Student: The target is a helix-turn-helix domain-containing protein from Pseudomonadota.

Target sequence: MRPTTFECLLAHFAGTPMLPIEAVAKYLDIDKDTLISKIHRRKISFTYFRATDGQKGKKFVMVADLADHIDNCREKALEQMAKFPSFAATSEENNSKSE

Starting antibody Fv, numbered sequentially along each chain: VH: EVKLHQSGAELVNPGASVKISCKAPGYTNIYDDIEWVKQRPGHGLEWIGEINLYNGETNYNEKFKDKATFTADTSSNTAYMQLSSLTSDDSAVYYCAKNNVKYWGQGTTVTVSS VL: DIELTQSPSSMYASLGERVTITCKASQDINGLLNWFQQKPGKSPKTLIYHASELADGVPSRFSGSGSGQDYSLIISSLEFEDMGIYYCLQAAAFPSTFGGGTKLELK

Computed backbone of the complex, before any changes:
Amino acid sequence: MRPTTFECLLAHFAGTPMLPIEAVAKYLDIDKDTLISKIHRRKISFTYFRATDGQKGKKFVMVADLADHIDNCREKALEQMAKFPSFAATSEENNSKSE
Amino acid sequence: EVKLHQSGAELVNPGASVKISCKAPGYTNIYDDIEWVKQRPGHGLEWIGEINLYNGETNYNEKFKDKATFTADTSSNTAYMQLSSLTSDDSAVYYCAKNNVKYWGQGTTVTVSS
Amino acid sequence: DIELTQSPSSMYASLGERVTITCKASQDINGLLNWFQQKPGKSPKTLIYHASELADGVPSRFSGSGSGQDYSLIISSLEFEDMGIYYCLQAAAFPSTFGGGTKLELK
């Protein structure tokens, strides 16, 4: 039995429940400023919050929310693959796994 | 540092169509959107819309949805914009841009003969 | 659409002068405002990202400030190469929109 995406991320990030947005950007291979813009434009399914008062507070993302995002990206990729005849047949055989 | 390379200048007849390319460096990931911007002399800048290079998803400014059509070739990391039913109002410099208009292409001049 | 109003539309300034250009948004854009410079015949160059973050390779004499609806671009000591047109852009809502531009000329 494979661990969930959340369990894998938690293990990778030393058990912390939330991550600095810089670490999330690095993990996803996206420019931090672009990530922030995409969050505000609702192009990314997770959001950030500040754990301290004020506009200068460091931005954090919950590991659970990052895990859900990764799972959603996998689902979208599988849907795109299913649009091709060869992938449609193969996708039904492989659709039992989660990421 | 990021260099976007656009296709060359176009001189076209009214009523025709033109297709402009924009090649991005590196590999494509799911976050790679290419945006298009129009600049007419004396009219400033207008955001036309965007396309995701990875999955081809588009988002058009309502003003341009009947004028512009975006496509992408993920294997060559290239975005395309086709402008249809050209009029003199479409004579402009067209830019592609990346990372929420942080990096700009060199521009493609389109001139519609009058 | 979010309207951006730049002021002034054009200005003259002397070398070494402090220059301030403003951009007012029709609604709160939460700091999601970029500034860029365009020189004649050239593509635009991004100066400031997200209201106050200086882009790579941009001289430190450039700075940005503001929040909500009111934003400013500041050149602390004008240099000859700073001549050109300056634009603001909001990235908070679709469609992205630009200010009308500010033409900066040397006296």
């Amino acid at each position: 039995m494979r661990p969930t995406t959340f369990e894998c991320l938690l293990a990778h990030f030393a058990g912390t429940p939330m991550l600095p947005i810089e670490a999330v950007a690095k993990y996803l291979d996206i420019d931090k400023d672009t990530l922030i813009s995409k969050i505000h434009r609702r192009k990314i399914s997770f959001t950030y919050f500040r754990a301290t008062d004020g506009q200068k507070g460091k931005k954090f993302v919950m590991v659970a929310d990052l895990a859900d995002h990764i799972d959603n990206c996998r689902e979208k990729a599988l849907e795109q693959m299913a649009k091709f005849p060869s992938f449609a047949a193969t996708s039904e055989e492989n659709n039992s796994k989660s990421e | 540092e990021v260099k976007l390379h656009q296709s060359g200048a176009e001189l076209v007849n009214p009523g025709a169509s033109v297709k402009i390319s924009c090649k991005a460096p590196g590999y494509t990931n799911i976050y790679d959107d290419i945006e298009w911007v129009k600049q007419r002399p004396g009219h400033g800048l207008e955001w036309i819309g965007e396309i995701n290079l990875y999955n081809g998803e588009t988002n058009y400014n309502e003003k341009f949805k009947d004028k512009a059509t975006f496509t992408a070739d993920t294997s060559s990391n290239t975005a395309y914009m086709q402008l249809s039913s050209l009029t003199s109002d479409d004579s402009a410099v067209y830019y592609c841009a990346k990372n929420n208009v942080k990096y700009w292409g060199q521009g493609t001049t389109v001139t519609v003969s009058s | 659409d979010i309207e951006l109003t730049q002021s002034p539309s054009s200005m003259y300034a002397s070398l070494g002068e402090r220059v301030t250009i403003t951009c007012k948004a029709s609604q709160d854009i939460n700091g999601l405002l970029n500034w860029f410079q365009q020189k004649p015949g050239k593509s635009p160059k991004t100066l400031i990202y997200h209201a106050s973050e200086l882009a790579d390779g941009v001289p430190s004499r450039f700075s940005g400030s503001g929040s909500g609806q009111d934003y400013s671009l500041i050149i602390s000591s004008l240099e000859f190469e700073d001549m050109g047109i300056y634009y603001c852009l909001q990235a908070a809502a679709f469609p992205s929109t630009f200010g009308g531009g500010t033409k900066l000329e040397l006296k």

The structures and effects described are what a prediction model expects, and may not reflect real binding.

The first candidate is heavy-chain N99D, in CDR-H3. True or false: it would outperform the starting design.

Tutor: Asn99 has no dependable contacts, since the starting design has no reliably modelled position on the target. False, the two are predicted to tie. With Asp99 the placement remains uncertain, so the start stays the current lead.

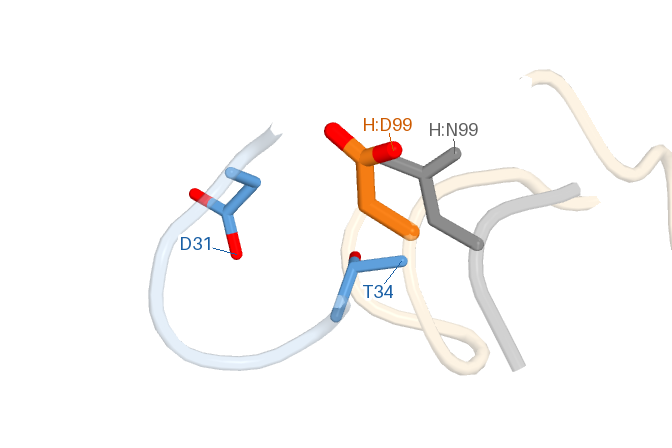
Heavy-chain N99D with target Asp31 and Thr34; close-ups show old side chains in gray, new ones in orange and target residues in blue. Each close-up shows one of several predicted models, with close polar atoms joined by dashes; only those that persist from model to model count as bonds in the text.

Student: Does heavy-chain E50D, in CDR-H2, improve, impair or maintain predicted binding?

Tutor: Glu50 has no known partner either. The edit likely maintains binding. The shorter Asp50 forms salt bridges with target Arg41 and Lys43, but these bring no overall gain, and it is not kept.

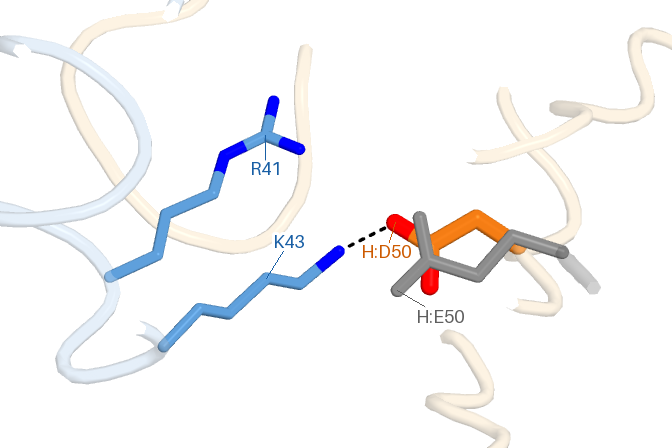
Heavy-chain E50D with target Arg41 and Lys43.

Student: How would you rate heavy-chain N100H, in CDR-H3, with light-chain Y49K, in the framework?

Tutor: Neither original residue can be placed against the target yet. The pair is predicted to be neutral. The complex is still unsettled, and the lead is unchanged.

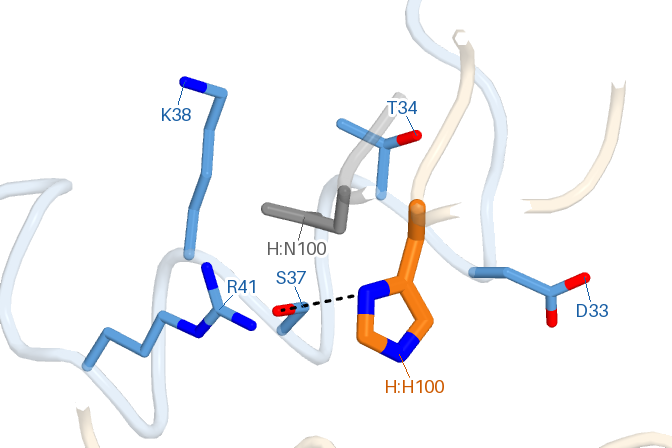
Heavy-chain N100H with target Asp33, Thr34, Ser37, Lys38 and Arg41.

Student: Is a candidate with light-chain A92Q and F94L, both in CDR-L3, a stronger binder?

Tutor: Ala92 and Phe94 have no established contacts. Yes, it is predicted to be stronger, and becomes the current lead. Gln92 now rests against target His40, and Leu94 against target Arg41. They may anchor the loop on that helix, though this candidate cannot separate their contributions.

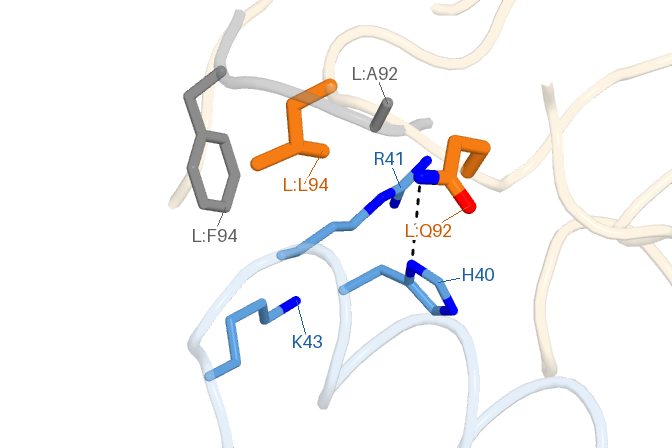
Light-chain A92Q and F94L with target His40, Arg41 and Lys43.

Student: True or false: heavy-chain Y31D with Y54K would outperform the current lead.

Tutor: Tyr31, in CDR-H1, nestles among target Leu28, Ile30, Lys38, Ile44 and His69, and hydrogen-bonds to His69. Tyr54, in CDR-H2, has no lasting contact. False, predicted binding is far worse, and the antibody loses its defined position. A small, charged aspartate probably suits that largely hydrophobic patch poorly, although Lys54 may share the blame.

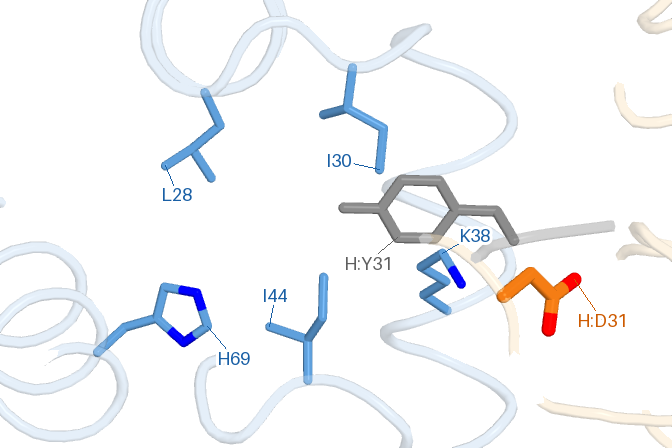
Heavy-chain Y31D with target Leu28, Ile30, Lys38, Ile44 and His69.

Student: What is your estimate for light-chain N30H, in CDR-L1?

Tutor: Asn30 lies against target His40. The edit likely improves binding, and is carried forward. His30 touches the same residue, perhaps offering it a broader surface. Heavy-chain Tyr31 gains a backbone hydrogen bond to target Lys38, while heavy-chain Asn100 and light-chain His50 lose theirs to target Asp33, so the cause is not clear-cut.

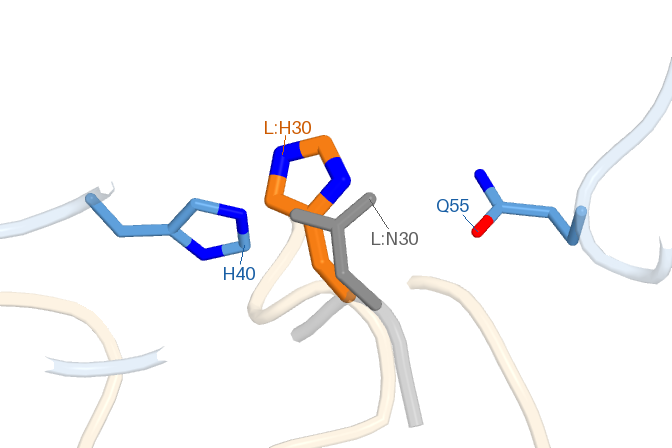
Light-chain N30H with target His40 and Gln55.

Student: Heavy-chain N99D together with light-chain L94F: helps, hurts or neutral?

Tutor: Asn99 now hydrogen-bonds to target Asp31, and Leu94 leans on target Arg41. The pair is predicted to hurt. Asp99 only grazes target Thr34, Phe94 contacts target Arg41 and Lys43, and light-chain Glu53 ends up near target Asp33. The lost bond and crowded negative charges could explain it, but neither edit is isolated.

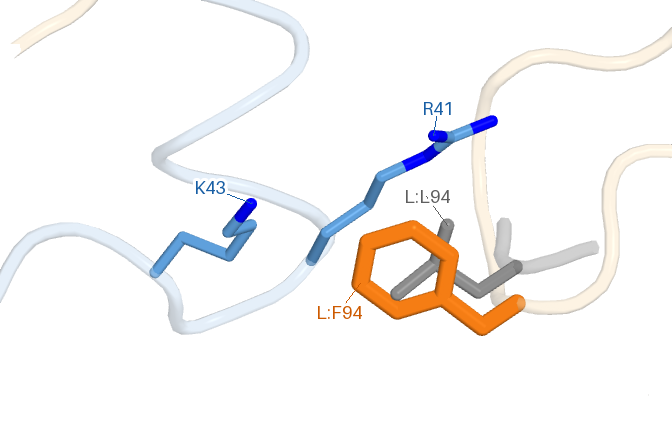
Light-chain L94F with target Arg41 and Lys43.

Student: Is heavy-chain N99S a stronger binder than the current lead?

Tutor: This again replaces the asparagine bonded to target Asp31. Yes, it is expected to be stronger, and takes the lead. Ser99 only brushes target Asp31 and Thr34, but heavy-chain Lys102 gains a hydrogen bond to Thr34. So the asparagine's bond is dispensable, and a small, neutral residue may let the loop settle better.

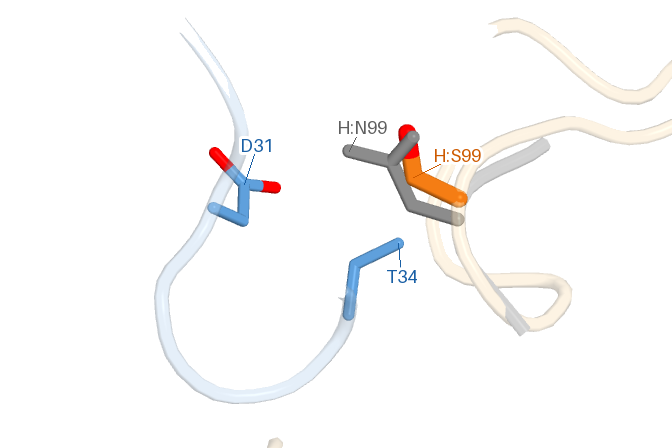
Heavy-chain N99S with target Asp31 and Thr34.

Student: True or false: light-chain Q92Y would beat the current lead.

Tutor: Gln92 both lies against target His40 and hydrogen-bonds to it. False, it is predicted to fall far behind. No reliable binding arrangement remains, suggesting that a bulky, rigid ring cannot fit where the flexible amide does.

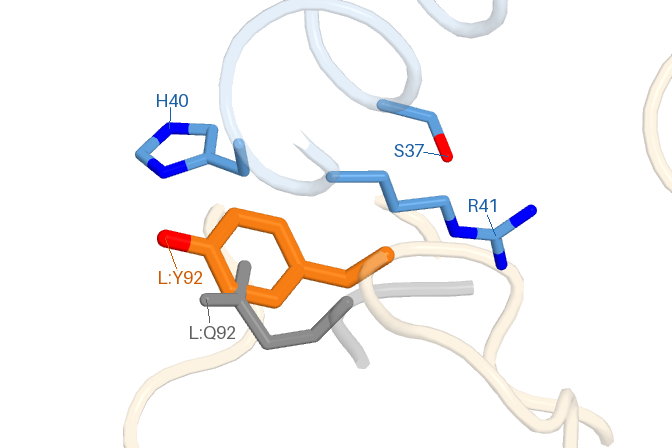
Light-chain Q92Y with target Ser37, His40 and Arg41.

Student: And your estimate for light-chain Q92A?

Tutor: It replaces the same partner of target His40 with the starting residue. It likely impairs binding, though less severely. Ala92 hardly reaches target His40 or Arg41, and heavy-chain Lys102 loses its bond to target Thr34, despite some added packing elsewhere. Glutamine seems to offer both the reach and the polar tip this spot needs, so it stays.

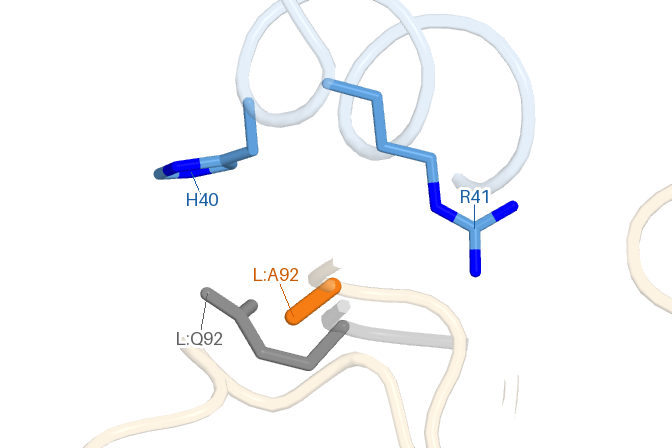
Light-chain Q92A with target His40 and Arg41.

Student: How does heavy-chain K102P, in CDR-H3, rate?

Tutor: Lys102 forms salt bridges with target Asp31 and Asp33 and a hydrogen bond to Thr34. The edit is predicted to hurt badly. Pro102 holds no contact, and heavy-chain Ile30 and Asn100 lose their links to target Cys73 and Ser37. Minor gains elsewhere do not compensate. Proline leaves the acidic patch without its positive partner and may also distort the loop.

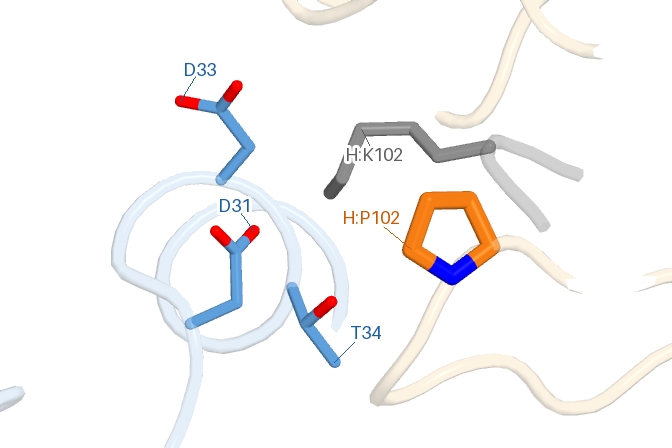
Heavy-chain K102P with target Asp31, Asp33 and Thr34.

Student: Is heavy-chain Y54M stronger than the current lead?

Tutor: Tyr54 has no consistent hold on the target. No, the two are predicted to be equivalent. Met54 finds no partner either, which probably explains the tie, and tyrosine stays.

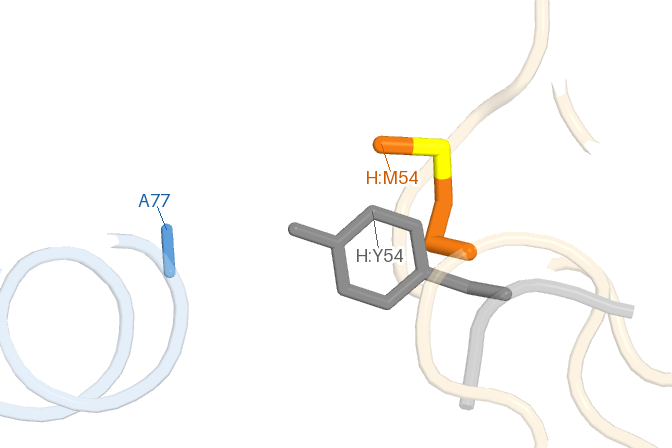
Heavy-chain Y54M with target Ala77.

Student: True or false: heavy-chain D33Y with light-chain Y49W would outperform the current lead.

Tutor: Heavy-chain Asp33, in CDR-H1, forms salt bridges with target Lys38 and Lys43, while light-chain Tyr49 sits against the target's own Asp33. False, the prediction is far worse, with no settled complex. Losing the charge pairs is a plausible cause, but the larger tryptophan could also interfere.

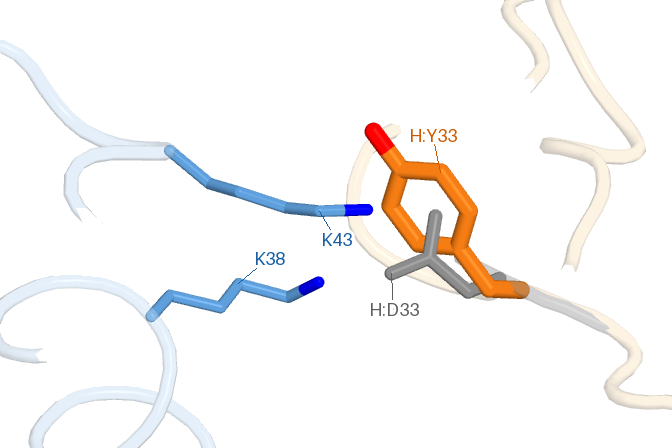
Heavy-chain D33Y with target Lys38 and Lys43.

Student: Would heavy-chain E50Y improve, impair or maintain binding?

Tutor: In the current lead, Glu50 forms a salt bridge with target Lys43. The edit likely impairs binding. Tyr50 scarcely touches that lysine, and heavy-chain Asp33 loses its bridge to it too. Hydrogen bonds to target Lys38 and Thr34 go, while one to the target's Asp33 backbone appears. Since aspartate was tolerated earlier, this position seems to prefer an acid to a bulky ring.

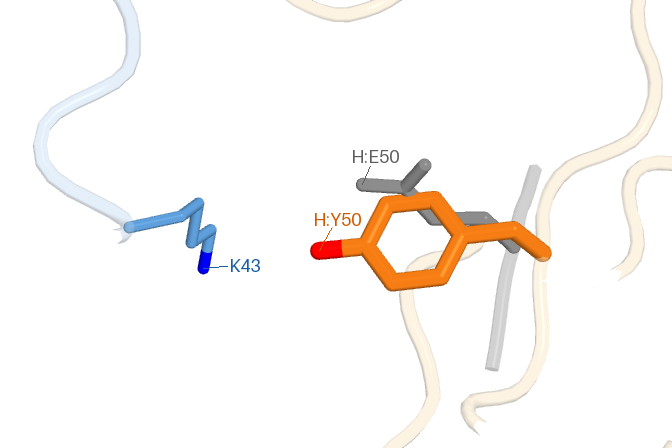
Heavy-chain E50Y with target Lys43.

Student: Light-chain L94Y: helps, hurts or neutral?

Tutor: Leu94 rests on target Arg41. The edit is predicted to be neutral, and is not kept. Tyr94 covers both Arg41 and Lys43, but the heavy-chain salt bridges to that lysine disappear. Heavy-chain Asn100 trades its bond to target Ser37 for one to the target's Asp33 backbone, and Lys102 adds packing there. Gains and losses apparently cancel.

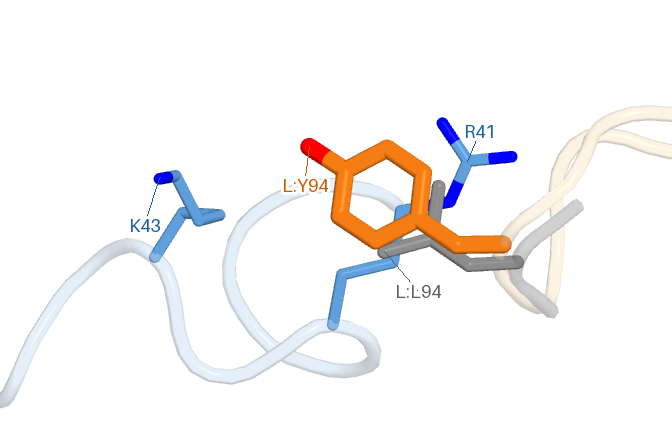
Light-chain L94Y with target Arg41 and Lys43.

Student: Is light-chain G31D, in CDR-L1, a stronger binder?

Tutor: Gly31 has no side chain and no regular contact. Yes, it is predicted to be stronger, and becomes the current lead. The new aspartate forms a salt bridge with target Lys56, and heavy-chain Asn100 and Lys102 gain packing against target Thr34 and Asp33, respectively. Adding a charge pair at an unused position probably explains the gain.

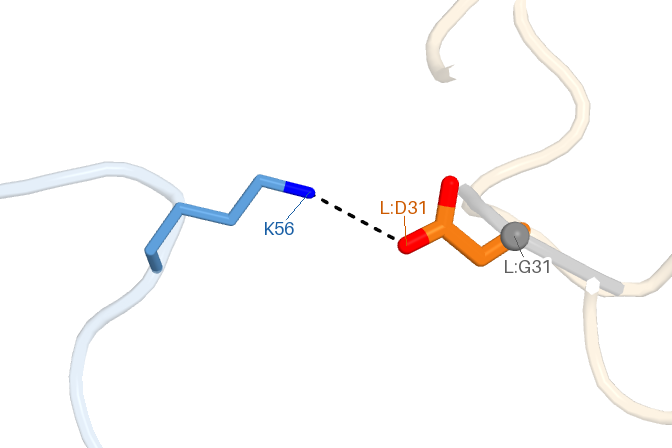
Light-chain G31D with target Lys56.

Student: True or false: heavy-chain Y54S would outperform the current lead.

Tutor: Tyr54 now just skims target Ala77. False, they are expected to tie. Ser54 keeps no contact, so, as with methionine, the ring seems to contribute little. The lead stands.

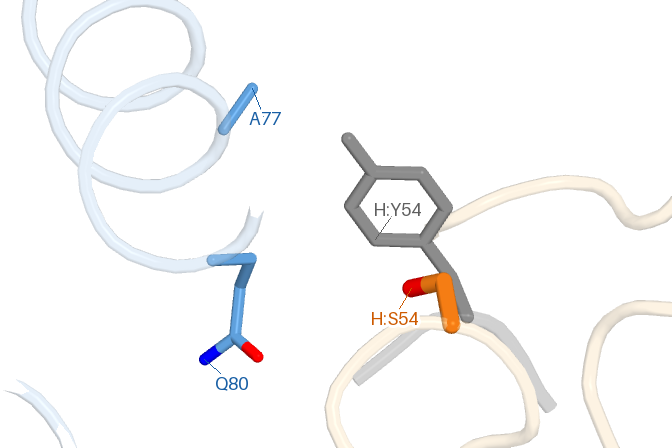
Heavy-chain Y54S with target Ala77 and Gln80.

Student: Which design is best overall?

Tutor: The one carrying heavy-chain N99S and light-chain N30H, G31D, A92Q and F94L. It is predicted to bind far better than the start, with a confidently modelled interface.

Final sequences: VH: EVKLHQSGAELVNPGASVKISCKAPGYTNIYDDIEWVKQRPGHGLEWIGEINLYNGETNYNEKFKDKATFTADTSSNTAYMQLSSLTSDDSAVYYCAKSNVKYWGQGTTVTVSS VL: DIELTQSPSSMYASLGERVTITCKASQDIHDLLNWFQQKPGKSPKTLIYHASELADGVPSRFSGSGSGQDYSLIISSLEFEDMGIYYCLQAQALPSTFGGGTKLELK

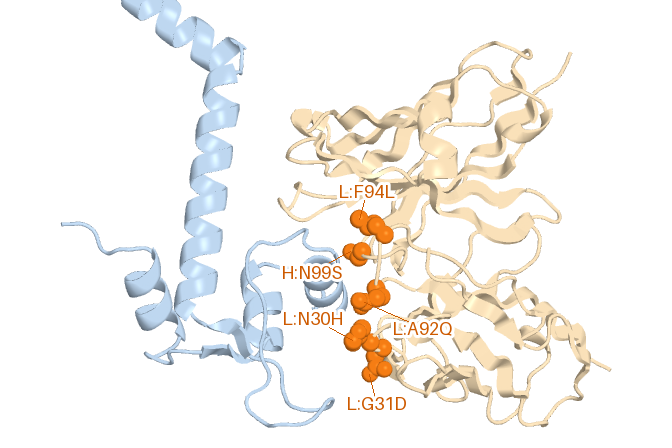
The whole final complex, with the target in pale blue, the binder in pale orange and side chains that differ from the start as orange spheres.

Student: What does this target want from a binder?

Tutor: The predictions favor complementary charges around the target helix running through Ser37, His40 and Arg41. Heavy-chain Lys102 supplies a positive charge for target Asp31 and Asp33. Acids at heavy-chain 33 and 50 meet the target's Lys38 and Lys43 patch, and one at light-chain 31 meets target Lys56.

They also favor an aromatic ring at heavy-chain 31, against target Leu28, Ile30, Ile44 and His69, although that position and heavy-chain 33 were changed only in paired edits. Target His40 is best served by light-chain His30 and Gln92, while target Arg41 takes hydrogen bonds from CDR-L3 and packing from leucine or tyrosine at light-chain 94. Small, neutral serine suits heavy-chain 99, and heavy-chain 54 accepts tyrosine, methionine or serine.

The predictions argue against proline at heavy-chain 102, tyrosine or alanine at light-chain 92, and bulky rings in place of the acids facing the target's lysines.